# Editing a minibinder against a bacterial SCP2 domain

The target was an SCP2 sterol-binding domain-containing protein from Caldalkalibacillus thermarum. Its site combined a methionine-rich, largely nonpolar helical surface with a neighboring strand and loops.

Target sequence: MSVYAVLESVVQRANQSPETLAGLNTVYQFNVSGQSYQVKVENKKAVLAEGCPYQPNCTVQLSDQTFHQLMNGQLNPVTAFMTGKLKIQGDMSQAMKLQNLLKSRL

Starting minibinder, 85 residues long: DELAAAGFRSEAEAVRFLARVVADPERRRALEREMPLLWDMIRFFIEFVRRHAGRGVLRRRRPRFRRRLRFLVRQYLRFERRRAQ

None of these binders was made or tested, and all structures and outcomes were computed rather than measured. The starting design met the target mainly through its fourth and fifth helices. Each trial edited the best design so far, called the baseline, and was compared with it. Target residues are labelled as such throughout, and all others belong to the binder.

Trial 1. The predicted binding call for L37→Q + F48→A + R78→S was a loss. In helix 4, Q37 gave up leucine's contact with target M92, touched target V78 and hydrogen-bonded to target Q99, while A48 no longer reached target M82. In helix 5, S78 lost a glancing contact with target G90 and D91. Lost nonpolar packing may have outweighed the new bond, though no edit was isolated. The baseline stayed.

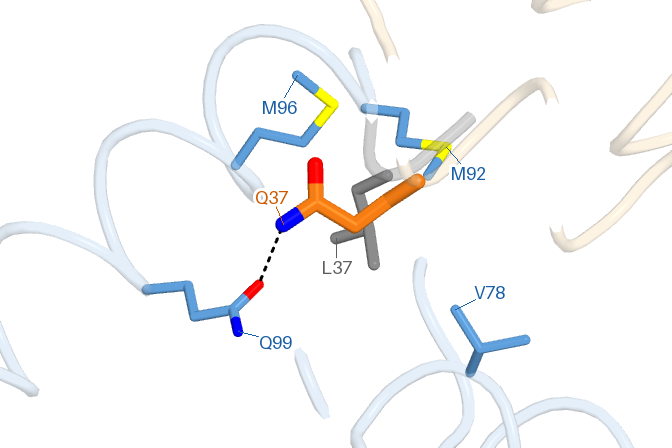
L37→Q near target V78, M92, M96 and Q99, with the old side chain gray, the new one orange and target residues blue. Throughout, dashed lines are the polar contacts of just the one model drawn; the text goes by what most predictions agree on, which may be fewer bonds.

Trial 2. Swapping in R68→Q made the design a far stronger predicted binder. In helix 5, arginine had rested against target F81 and hydrogen-bonded to its backbone. Glutamine did the same and also bonded to the backbone of target M82. Nearby, binder R64 settled against target T83 and G84, bonding to the former's backbone. The shorter, neutral amide probably fitted this stretch of backbone better. This became the baseline.

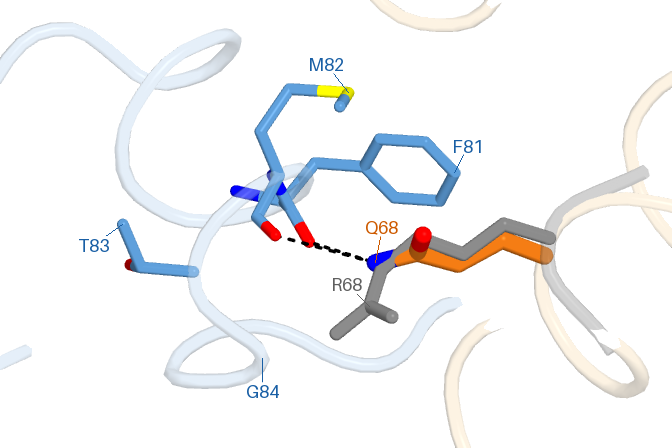
R68→Q beside target F81, M82, T83 and G84.

Trial 3. Here F71→L was examined, and modelled binding was diminished. The phenylalanine on helix 5 had spanned target F81, I88 and M92, whereas leucine reached only target F81. Being nonpolar was apparently not enough without the breadth to bridge that patch. The edit was dropped.

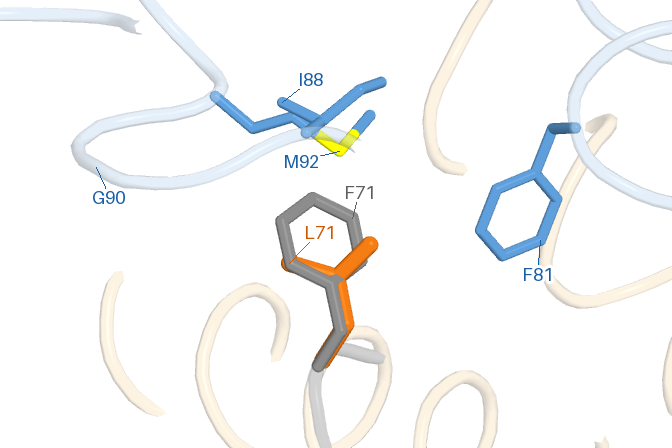
F71→L among target F81, I88, G90 and M92.

Trial 4. For M35→N, the computed call was essentially no change. This loop methionine had lain against target M92 and S93, and asparagine touched target M96 instead. Other binder side chains also covered target M92, which may have made the methionine dispensable. The baseline kept M35.

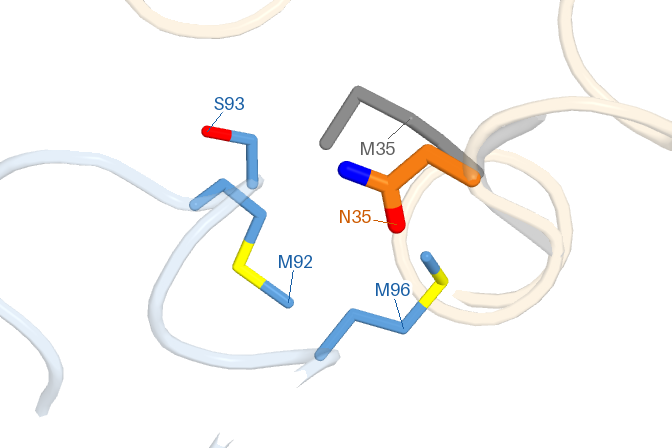
M35→N near target M92, S93 and M96.

Trial 5. Swapping in F44→Y left an about equally good binder in the prediction. Either ring on helix 4 lay against target V78 and M82, suggesting that the added hydroxyl neither obstructed the packing nor found a useful partner. The edit was not kept.

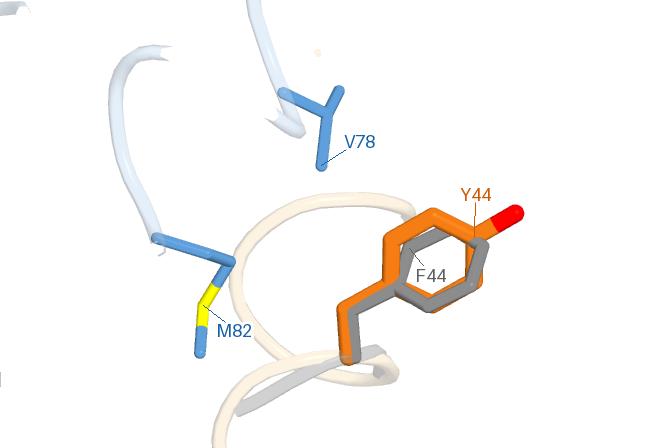
F44→Y beside target V78 and M82.

Trial 6. This trial examined P36→I + M41→R + R78→K, and predicted binding was greatly diminished. In the baseline, P36 touched target M96, M41 nestled against target V78, F81 and M92, and R78 formed a salt bridge with target D91. The variant could not be placed reliably, so its contacts were unknown. Forcing a charge into the nonpolar surroundings of M41 on helix 4 was a plausible cause, but the other edits may have contributed. All were discarded.

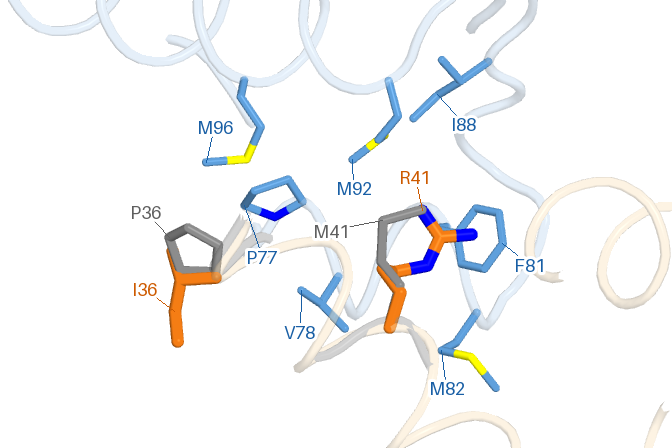
M41→R and P36→I, overlaid on the baseline's pose, with target residues including V78, F81, M92 and M96.

Trial 7. The modelled binding call for Q75→D was a large loss. From helix 5, glutamine had hydrogen-bonded to the backbone of target G90 and M92. Aspartate held on to target M92 but lost the bond to target G90 and brought a negative charge close to target D91. Repulsion and the loss of the amide's hydrogen-bond donor probably both mattered. The baseline stood.

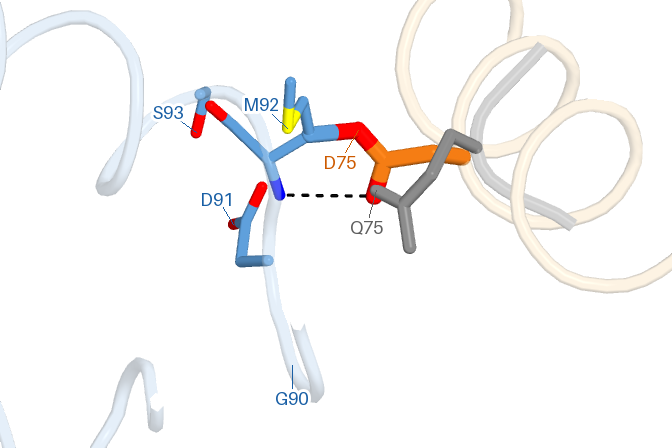
Q75→D beside target G90, D91, M92 and S93.

Trial 8. Putting in F71→Y left a design expected to bind about as well. Tyrosine preserved the contacts with target F81, I88 and M92, reached target Q89 and hydrogen-bonded to the backbone of target G90. The additions brought no clear benefit, perhaps because a hydroxyl must shed water to enter an interface. F71 was retained.

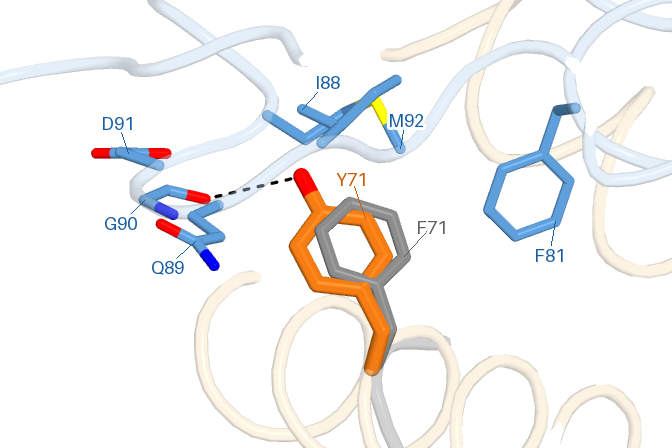
F71→Y with target F81, I88, Q89, G90, D91 and M92.

Trial 9. Here F45→Y was examined, and computed binding was essentially unaffected. This helix 4 position leaned on target M82 with either ring, so the hydroxyl seemed to be tolerated. Elsewhere, binder R64 lost touch with target G84 at no evident cost. The baseline was unchanged.

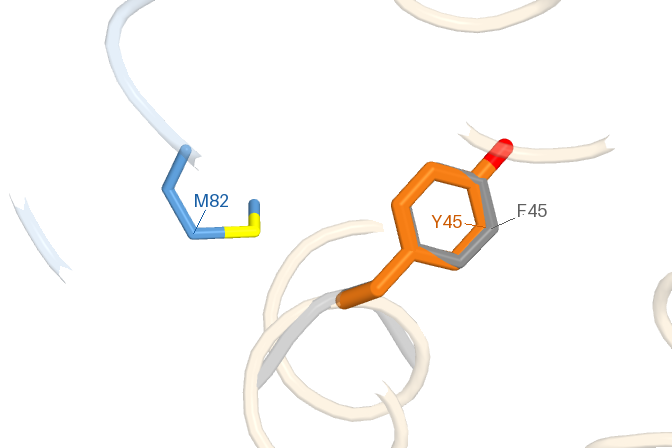
F45→Y next to target M82.

Trial 10. The call for F71→H was a large loss in predicted binding. Histidine still touched target F81 and I88 and added a hydrogen bond to the latter's backbone, but like leucine it lost target M92. Together with the tolerated tyrosine, this suggested a need for a large, mostly nonpolar ring. Histidine's polarity may have added to the penalty, and the edit was dropped.

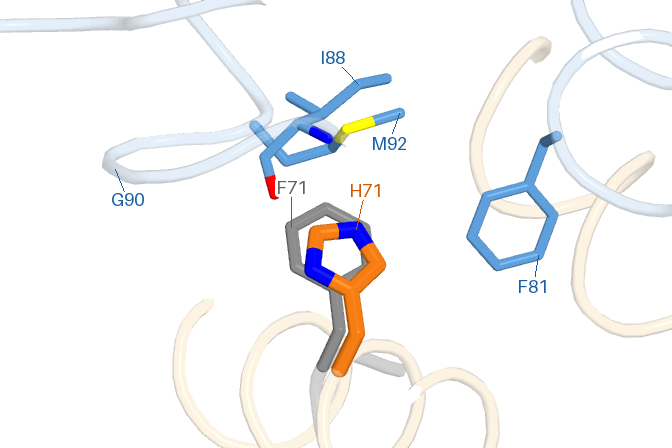
F71→H among target F81, I88, G90 and M92.

Trial 11. Swapping in M35→N + F44→A + Q75→N gave a stronger predicted binder. N35 traded packing against target M92 and S93 for a hydrogen bond to the backbone of target M92. A44 kept target M82 but released target V78, and N75 preserved glutamine's bonds to the backbone of target G90 and M92. Elsewhere, M41 shifted from target V78 to target I88, F71 gained target Q89, and L37 lost target M96. The smaller side chains may have let the binder settle toward the target's strand. No single edit could be credited, and M35→N alone had been neutral. All three entered the baseline.

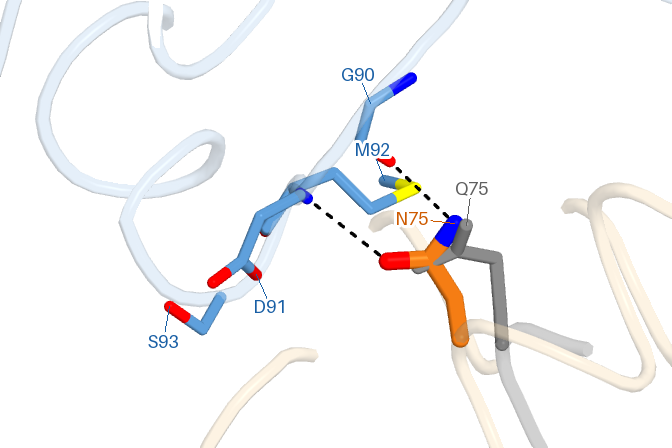
Q75→N beside target G90, D91, M92 and S93.

Trial 12. Next, F45→Y + L69→A + R70→V was examined, and modelled binding was about the same. Position 45 again stayed on target M82, while positions 69 and 70 in helix 5 had no lasting target contact before or after. N35 lost its backbone bond, M41 lost target I88 and R67 lost target K87, all without a clear net effect. The edits were not adopted.

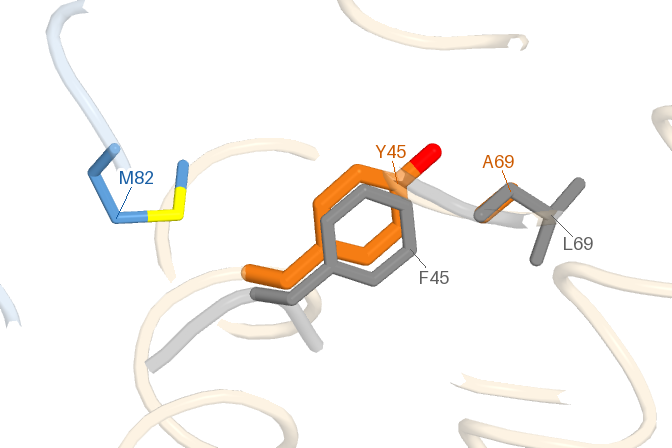
F45→Y and L69→A, shown with target M82.

Trial 13. The predicted call for E32→Q was no real change. Neither glutamate nor glutamine at this helix 3 position engaged the target steadily, which probably explained why removing the charge mattered so little. The baseline kept E32.

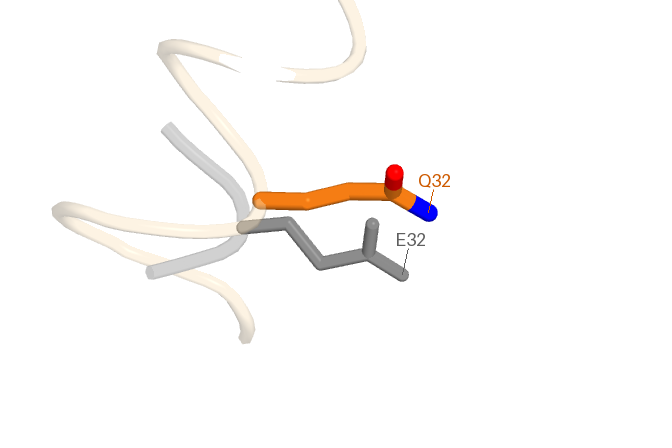
E32→Q, with no target residue close enough to draw.

Trial 14. Swapping in P36→L + L38→R + L72→M left a far weaker binder in the prediction. P36 and L38 in helix 4 had touched target M96 and M92, respectively, and L72 in helix 5 had rested on target F81. No dependable binding arrangement emerged for the variant. As in trial 6, arginine replaced a nonpolar partner of target M92, a likely liability. Both trials also removed P36, however, so an altered helix could not be excluded. The baseline stayed.

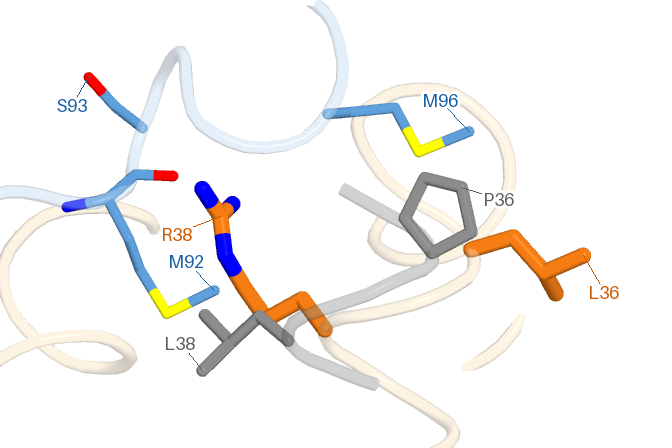
L38→R and P36→L, overlaid on the baseline's pose, near target M92, S93 and M96.

Trial 15. Here A6→L was examined, and expected binding was largely unaffected. This helix 1 position made no persistent contact with the target in either form, so the extra nonpolar bulk presumably had nothing to offer the interface. The edit was left out.

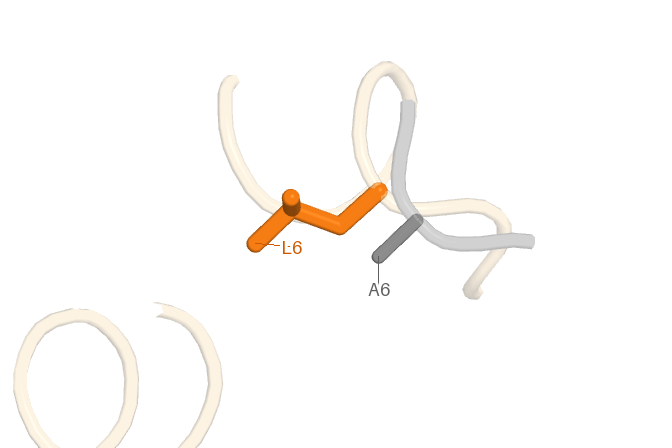
A6→L, with no target residue within drawing range.

Trial 16. The computed binding call for R64→K + N75→H + R78→K was a large loss. All three sat in helix 5. K64 kept the bond to the backbone of target T83 but no longer packed against target T83 and G84. H75 bonded to the backbone of target G90 but lost the bond to target M92, and K78 only grazed target D91, without the salt bridge. Contacts with the target's strand at I88, K87 and Q89 also vanished, and new ones from binder N35 and R61 evidently did not compensate. Preserving charge seemed insufficient when shape and reach changed, though the edits' effects could not be separated. None was kept.

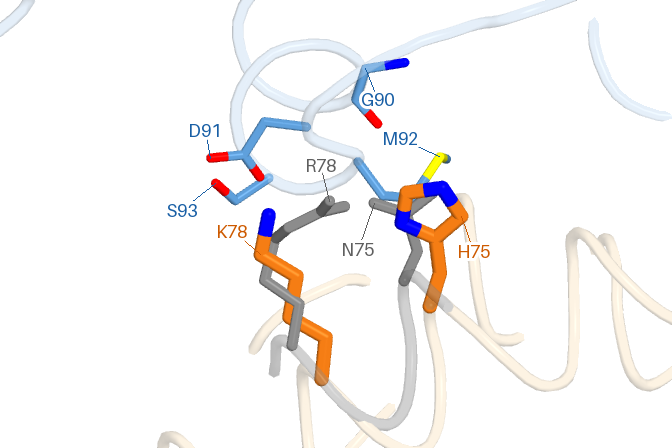
N75→H and R78→K near target G90, D91, M92 and S93.

Trial 17. Swapping in F8→V left an about equally good predicted binder. Neither residue at this loop position had a stable contact with the target. M41 lost its contact with target I88, a shift that the contacts at position 8 did not explain. The baseline was retained.

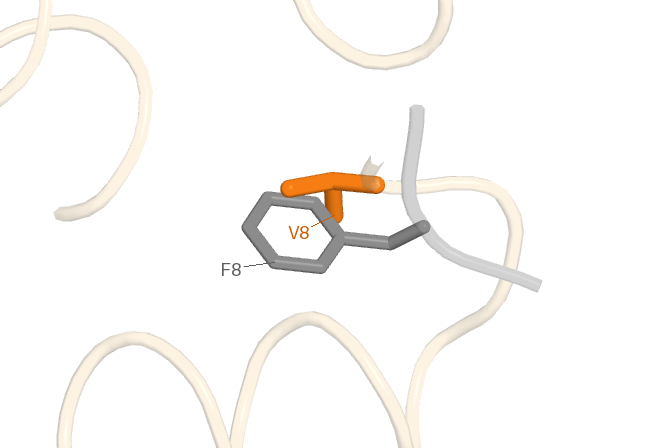
F8→V, with no target residue near enough to show.

The best design overall came from trial 11 and carried M35→N + F44→A + R68→Q + Q75→N. It was predicted to bind far better than the starting design, and its interface was modelled with confidence.

Final sequence: DELAAAGFRSEAEAVRFLARVVADPERRRALERENPLLWDMIRAFIEFVRRHAGRGVLRRRRPRFRRQLRFLVRNYLRFERRRAQ

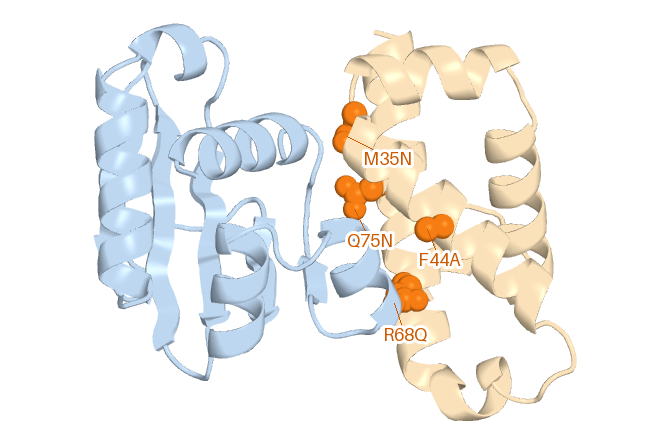
The whole final complex, with the target pale blue, the binder pale orange and side chains that differ from the start as orange spheres.

The predictions favored a nonpolar center over target F81, I88 and M92. Binder position 71 needed a broad aromatic ring, with phenylalanine and tyrosine serving about equally. L37, L38, M41 and L72 completed that center, while P36 met target M96. A44, F45 and F48 covered target M82, an edge that accepted tyrosine at 44 or 45 and, alongside other edits, alanine at 44.

Around the center, the predictions favored neutral amides that bonded to the target's backbone. Glutamine at 68, facing target F81 and M82, gave the clearest gain, and glutamine or asparagine at 75 suited target G90 and M92. The best design also placed R64 against target T83 and G84 and paired binder R78 and R82 with target D91, although no trial isolated those arginines.

The clearest things to avoid were a smaller side chain at 71, especially a polar one, and a negative charge at 75. Combined edits also cautioned against putting arginine at 38 or 41 and against replacing P36 or R78. An added hydrogen bond did not by itself ensure better predicted binding: the favored design bonded to the target's backbone while keeping its nonpolar patch covered.